Nanobody variants against Spiroplasma holo-[acyl-carrier-protein] synthase

The target is holo-[acyl-carrier-protein] synthase from Spiroplasma: MKNVGIDIIEINRMQLKPEFIKRYLSQEEWKEFQTLATEFSKKQFLASKWALKEAIYKALPSEHLVFDQINITENEYGQPTVKIKDYQISLSLSHNQTNVVAIAICH

The starting nanobody, numbered sequentially like the target, is the first working design: EVQLVESGGGVVQPGGSLRLSCAASGFTFSDYNMSWVRQAPGKGPEWVSRISKSGNTTYYADSVKGRFTISRDNSKNTLYLQMNSLRPEDTALYYCARWVLGKTYFSSSSQGTLVTVSS

The predicted pose of the binder on its target:
């Protein structure tokens, strides 16, 4: 049976305090986050990672995932990708000025 | 500190060519998709082109397809935009930026490079 997770995150509700951010970003994502110039760019980045990880969490209900141990990268086409054990996971997201929606499909 | 420094702009006649460069520092250039964005006087920003991390996949706005070529040299941390068959409507301040999860991220050091195409 395929598992699907979906999540929506309001960008402006993201808190930018390091103690909150470090719960959700991997070490590599944290380094990338620190290179962002504006408050909105930081919130958008955090919201995107958070939505993707929440979607992944919902798609893998038997796993106890720790979000800062999940590292989301991009392939050559700019699509989000993740490696968790031997799972085959497809990711996608979309956003407007206020929200990010993410979907994860575990095959 | 992330730095993106554009250069190569200038004044050219319609039909002319220019090659823009963007020198990158303060981050691992080869880890990022990169893009060119332009802003004409009195208008909002317009995405022009994007290139993958490796340089093997490129994308263009319809308005520049066939005339502009994006490229990169990861050994030199440099992004390029070859602009041919320039038109007056290509007049703009050109910026390079990182492309992450569908969004462009500009550097605070980026001042752009001005391209003026005038008859």
């Amino acid at each position: 049976m395929k598992n699907v997770g979906i999540d929506i995150i309001e960008i402006n509700r993201m808190q930018l305090k390091p103690e909150f951010i470090k719960r959700y970003l991997s070490q590599e994502e944290w380094k990338e986050f620190q290179t962002l110039a504006t408050e909105f760019s930081k919130k958008q980045f955090l919201a995107s990672k958070w939505a993707l990880k929440e979607a992944i969490y919902k798609a893998l209900p038997s796993e106890h995932l720790v979000f800062d141990q999940i590292n989301i990268t991009e392939n050559e086409y700019g699509q989000p990708t993740v490696k968790i054990k031997d799972y085959q996971i497809s990711l996608s997201l979309s956003h407007n000025q206020t929200n990010v929606v993410a979907i994860a499909i575990c095959h | 500190e992330v730095q993106l420094v554009e250069s190569g702009g200038g004044v050219v006649q319609p039909g002319g060519s220019l090659r823009l460069s963007c020198a990158a520092s303060g981050f691992t250039f080869s880890d990022y998709n990169m893009s060119w964005v332009r802003q004409a006087p009195g208008k909002g920003p317009e995405w022009v082109s994007r290139i993958s991390k490796s340089g093997n996949t490129t994308y263009y706005a319809d308005s520049v397809k066939g005339r502009f070529t994006i490229s990169r040299d990861n050994s030199k941390n440099t992004l390029y935009l070859q602009m041919n068959s320039l038109r007056p409507e290509d007049t703009a301040l050109y910026y390079c930026a990182r492309w992450v999860l569908g969004k462009t991220y500009f550097s605070s050091s980026s001042q752009g490079t001005l391209v003026t195409v005038s008859s």

Every structure and binding outcome here is computed, and none comes from a measurement.

Is mutating the nanobody from R to Q at position 98 and L to I at position 101 bad news for binding?

Prediction: Yes, binding suffers. R98 hydrogen-bonds to target T35, while L101 makes a backbone hydrogen bond to target E74 and rests against E74, P80 and L93. The mutant cannot be placed reliably, so either the shorter glutamine or the differently branched isoleucine could be responsible.

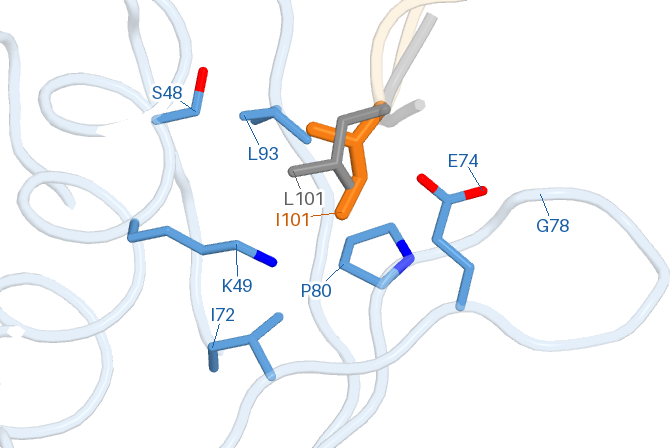
L to I at position 101, with the old side chain gray, the new one orange and target residues, including E74, P80 and L93, blue. Only one of the repeated predictions is pictured each time, with dashes for its possible hydrogen bonds; only those that persist from model to model count as bonds in the text.

Would L to Y at position 101 with Y to F at position 105 bind better or worse than the working design?

Prediction: Far worse. Y105 lies against target L36 and S41, and phenylalanine would keep its ring without the hydroxyl. Tyrosine may crowd the leucine's site, but there is no trustworthy structure to check.

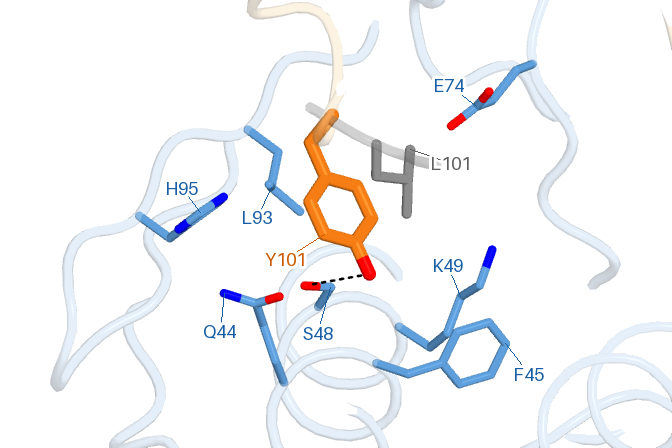
L to Y at position 101, shown with target K49, E74 and L93.

Is the mutant with V to L at position 100 and L to A at position 101 a stronger or weaker binder?

Prediction: Much weaker. The nanobody's V100 touches target F45 beforehand, and the new contacts are uncertain. Alanine would remove most of the hydrophobic side chain that meets target P80 and L93, though neither mutation is tested alone.

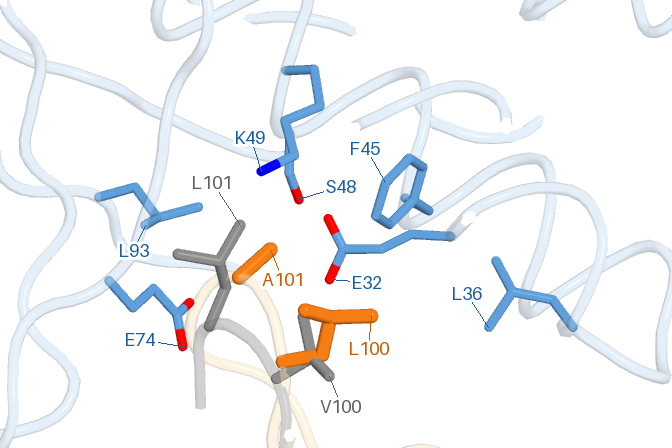
V to L at position 100 and L to A at position 101, with target F45, E74 and L93.

Does binding suffer with S to F at position 52 and Y to F at position 59?

Prediction: Yes, badly. S52 hydrogen-bonds to target E76, whereas Y59 only grazes target Y77. No dependable pose emerges, but a phenylalanine at 52 could not make the serine's side-chain bond and may be too bulky.

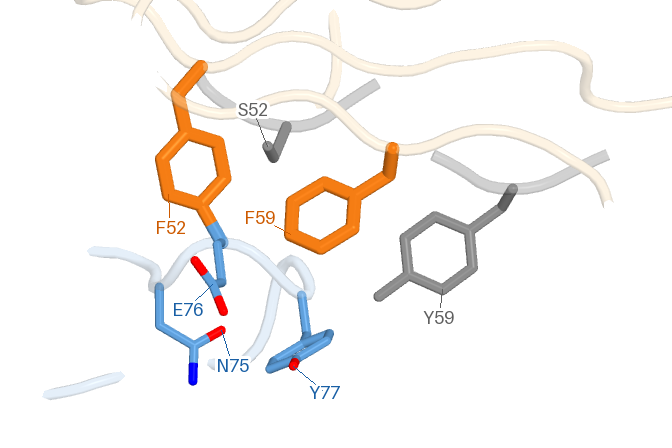
S to F at position 52 and Y to F at position 59, with target N75, E76 and Y77.

Would T to F at position 57 with K to F at position 103 bind better or worse?

Prediction: Better, and this becomes the working design. T57 meets only target Y77, while F57 covers both E76 and Y77 in that loop. F103 keeps the lysine's contacts with target Q44 and H95 and adds the target's V100. Elsewhere, W99 reaches target G78, the G102 backbone bonds to target H95, and Y105 bonds to the backbone of target F45. The rings plausibly bury more surface, though their separate shares are unknown.

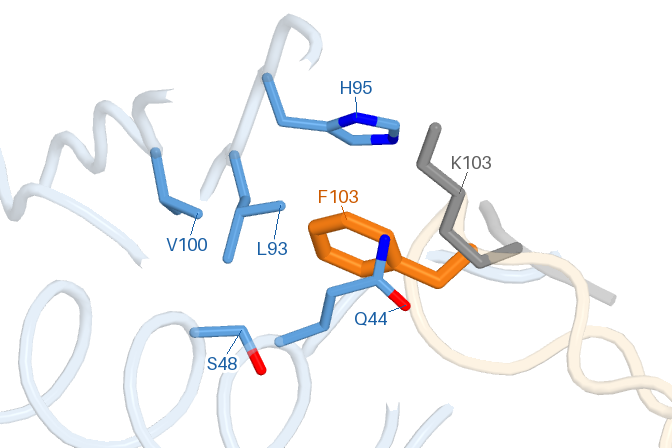
K to F at position 103, with target Q44, H95 and V100.

Do V to D at position 100 and G to S at position 102 make a stronger or weaker binder?

Prediction: Much weaker. The nanobody's V100 now just brushes target E32 and E74, and G102 bonds through its backbone to target H95. Those glutamates might repel an aspartate, but the mutant's placement is uncertain and the serine may also matter.

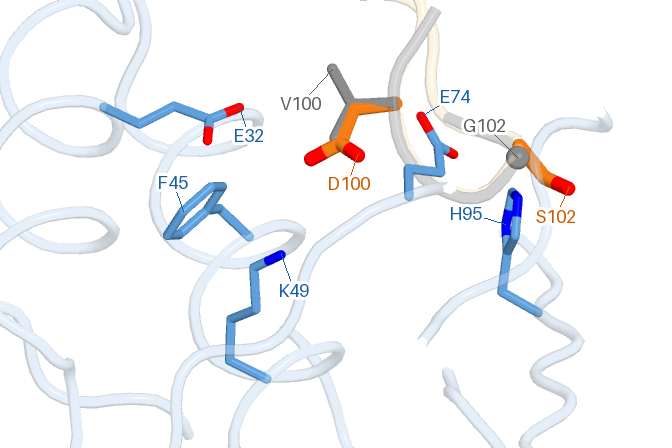
V to D at position 100 and G to S at position 102, with target E32, E74 and H95.

Are F to M at position 57 and V to L at position 100 bad news for binding?

Prediction: No, the news is neutral, and the working design stays. M57 keeps the ring's contact with target Y77 but loses E76, while the longer L100 settles against target F45 and E74. The loss and gain may cancel.

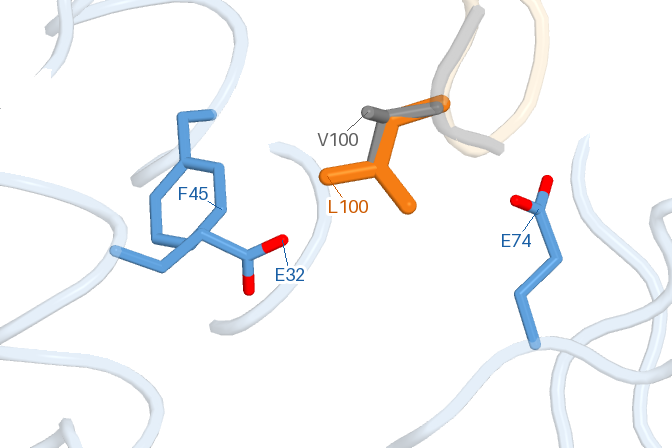
V to L at position 100, with target E32, F45 and E74.

Would F to T at position 57 with F to P at position 103 bind better or worse?

Prediction: Far worse. T57 hardly reaches target Y77, and P103 trades packing against target Q44, H95 and V100 for a backbone bond to Q44. Nanobody positions 100 and 101 find new contacts, but those recently gained by W99, G102 and Y105 disappear. This suggests a rearranged binding loop on top of the loss of both rings.

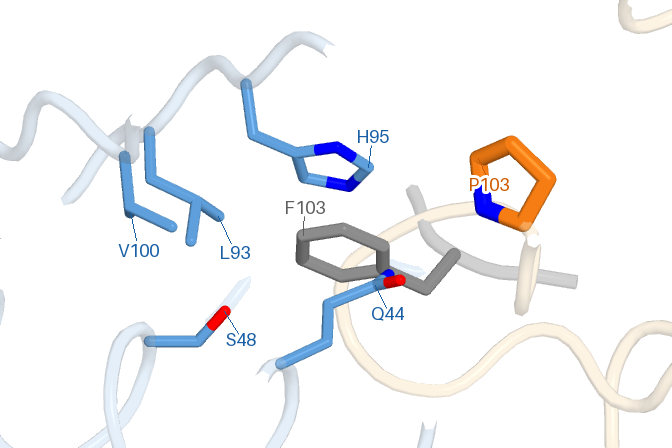
F to P at position 103, with target Q44, H95 and V100.

Is the mutant with V to L at position 100 and G to Q at position 102 stronger or weaker?

Prediction: Neither; it is about on par and is not kept. L100 again meets target F45 and E74. Q102 retains the backbone bond to target H95 and adds a bond to the backbone of target L93. The extra contacts bring no evident benefit.

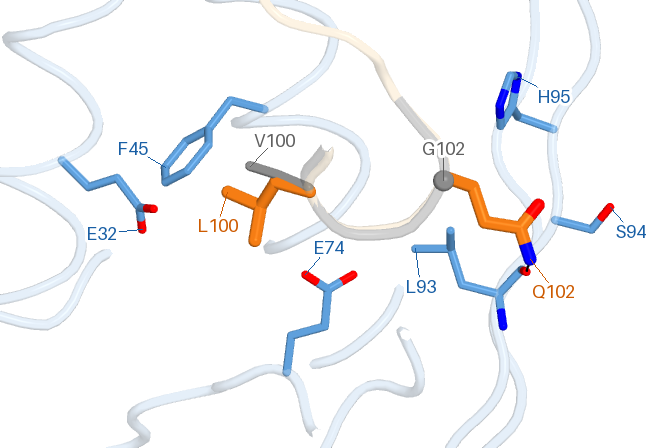
V to L at position 100 and G to Q at position 102, with target F45, L93 and H95.

Do F to Y at position 57 and V to R at position 100 hurt binding?

Prediction: No, binding rises, and both join the working design. Y57 keeps the ring's packing and adds a hydrogen bond to target Y77. Where valine made only glancing contact, R100 forms salt bridges with target E32 and E74, and N33 also gains a bond to target E74. Positive charge seems to suit this acidic patch, although the new hydroxyl may share the credit.

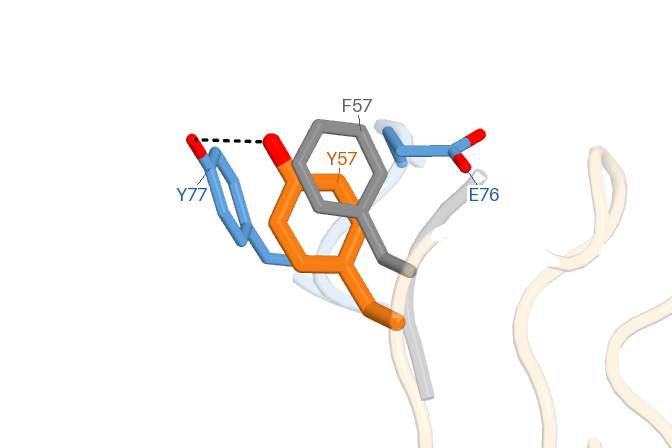
F to Y at position 57, with target E76 and Y77.

Would Y to P at position 32 with S to G at position 54 bind better or worse than this working design?

Prediction: Worse. Proline gives up the tyrosine's packing and hydrogen bond with target E32, while G54 bonds to target E76 through its backbone in place of the serine's bond. N33 and W99 also lose hold of target E74, so the disturbance appears to spread.

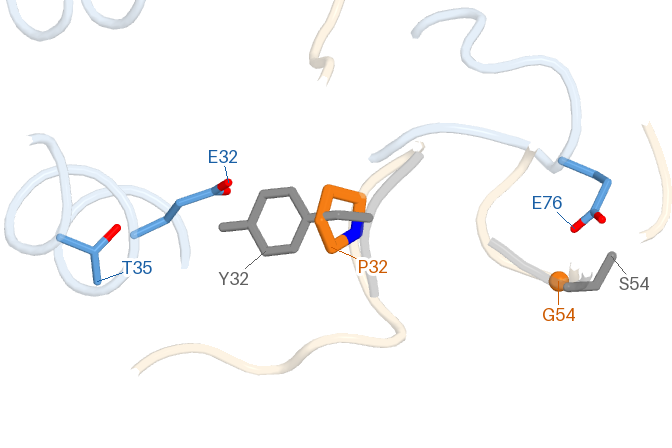
Y to P at position 32 and S to G at position 54, with target E32, T35 and E76.

Do F to S at position 103 and F to V at position 106 give a stronger or weaker binder?

Prediction: Weaker. S103 hydrogen-bonds to target Q44 and H95 but loses the ring's packing against target H95 and V100, and N33 loses its bond to target E74. Position 106 only skims target A37 either way. The polar bonds may be a poor substitute for buried aromatic surface.

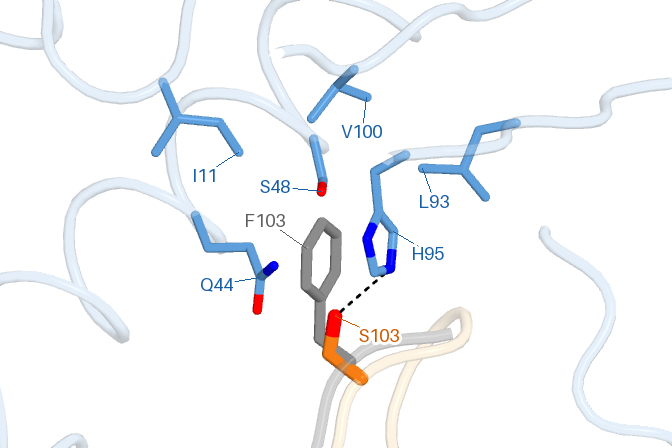
F to S at position 103, with target Q44, H95 and V100.

Are Y to F at position 59 and L to H at position 101 bad news?

Prediction: Yes, binding drops. Position 59 loses its faint contact with target Y77. H101 keeps the leucine's contacts with target E74 and P80 and adds a hydrogen bond to E74, while the nanobody's N33 loses its own. Contacts alone do not readily explain the drop.

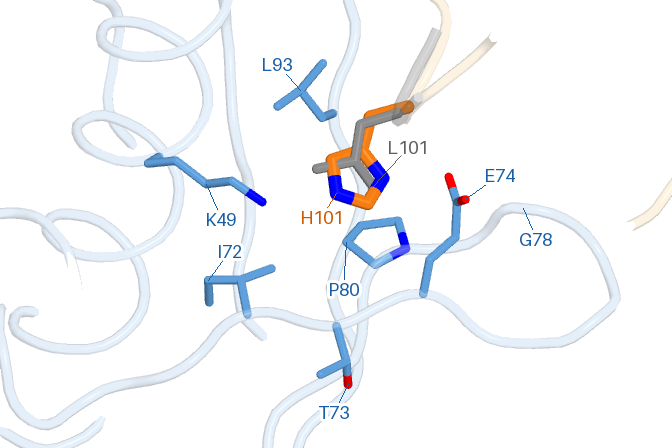
L to H at position 101, with target E74, P80 and L93.

Would R to S at position 100 with L to W at position 101 bind better or worse?

Prediction: Far worse. S100 replaces the salt bridges with a hydrogen bond to target E74. W101 spreads over target K49, L52, I72, P80 and L93 but loses the backbone bond to E74. W99, F103 and Y105 also shed packing, so the large ring may displace the loop just as the charge pairing is lost.

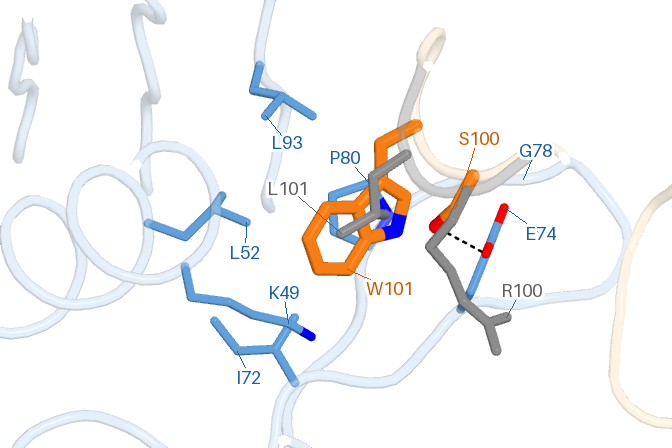
R to S at position 100 and L to W at position 101, with target K49, L52, I72 and E74.

Is the mutant with N to R at position 33 and S to N at position 52 stronger or weaker?

Prediction: Much weaker. R33 turns a hydrogen bond with target E74 into a salt bridge and touches G78, and N52 still bonds to target E76. However, Y57 loses its packing with target E76 and its bond to Y77, and W99 leaves target E74. The larger side chains may unseat their neighbours.

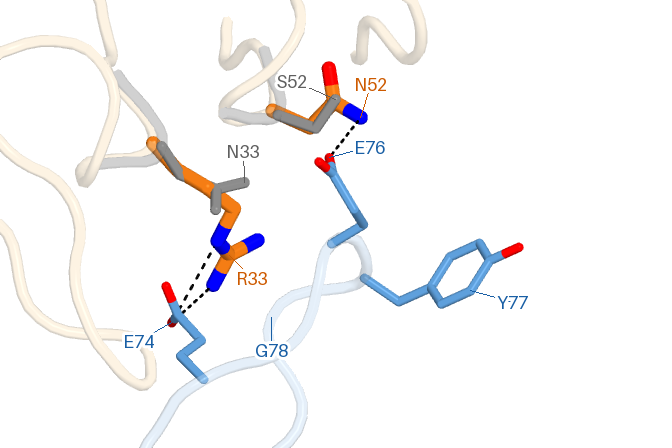
N to R at position 33 and S to N at position 52, with target E74, E76, Y77 and G78.

Does binding suffer with R to S at position 100 and Y to I at position 105?

Prediction: Yes, it falls. S100 again offers target E74 a hydrogen bond in place of the salt bridges. I105 holds target L36 but misses S41 and F45, which the tyrosine reaches. Y32 also loses its bond to target E32, and W99 its contact with target E74. Either mutation could account for the decline.

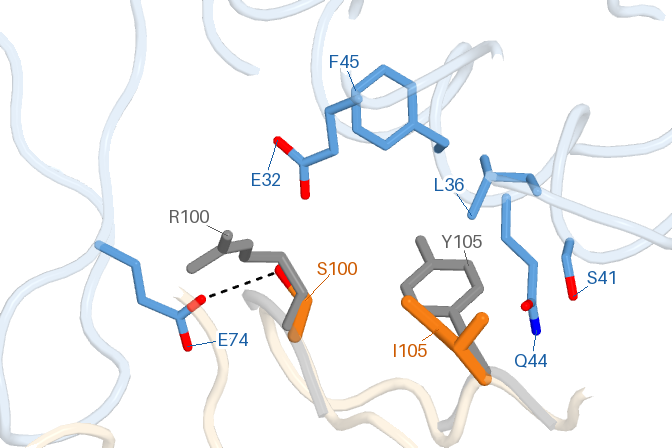
R to S at position 100 and Y to I at position 105, with target L36, S41, F45 and E74.

Would R to Y at position 100 with L to V at position 101 bind better or worse?

Prediction: Far worse. Y100 lies against target F45, K49 and E74 and bonds to K49 and the I72 backbone, but the salt bridges go, as does the bond from Y32 to target E32. V101 keeps its backbone bond to target E74 and its contact with P80, swapping packing at E74 for L93. The new contacts apparently cannot make up for the lost charge and shorter side chain.

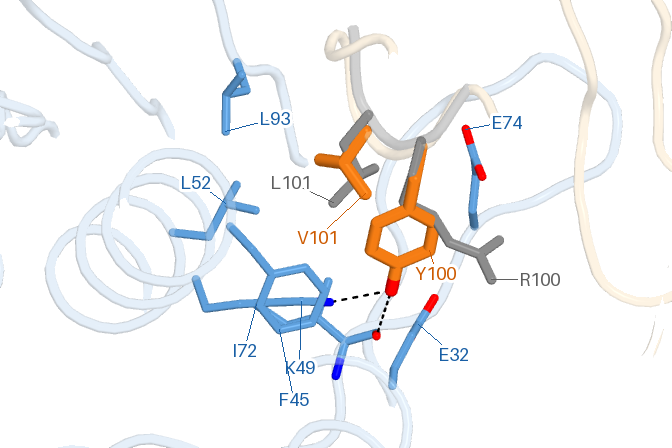
R to Y at position 100 and L to V at position 101, with target E32, F45, K49 and E74.

The best design overall carries T to Y at position 57, V to R at position 100 and K to F at position 103. It is predicted to bind far better than the start, with moderate confidence in the modelled interface.

Its sequence is: EVQLVESGGGVVQPGGSLRLSCAASGFTFSDYNMSWVRQAPGKGPEWVSRISKSGNYTYYADSVKGRFTISRDNSKNTLYLQMNSLRPEDTALYYCARWRLGFTYFSSSSQGTLVTVSS

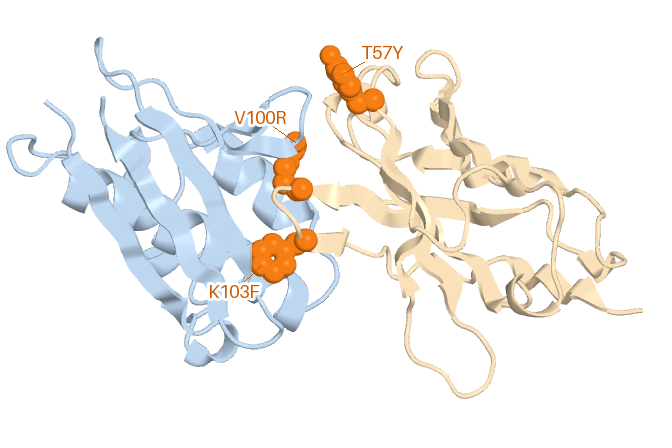
The whole final complex, with the target pale blue, the nanobody pale orange and the side chains that differ from the start as orange spheres.

What does this target want from a binder?

The predictions favor a binding loop with arginine at 100 to pair with target E32 and E74, leucine at 101 against target E74 and P80, and aromatic rings at 103, by target Q44, H95 and V100, and at 105, by target L36, S41 and F45. At the target's E76 and Y77 loop, they favor small hydrogen-bonding serines at 52 and 54 and a tyrosine at 57. The nanobody's Y32, N33 and R98 add hydrogen bonds to target E32, E74 and T35, respectively.

They disfavor mutants with an acid at 100, proline at 32 or 103, larger residues at 33 and 52, or any tested replacement of L101. Because the mutations come in pairs, each single-position preference is an inference. Added contacts do not by themselves improve predicted binding, especially when neighbouring residues lose theirs.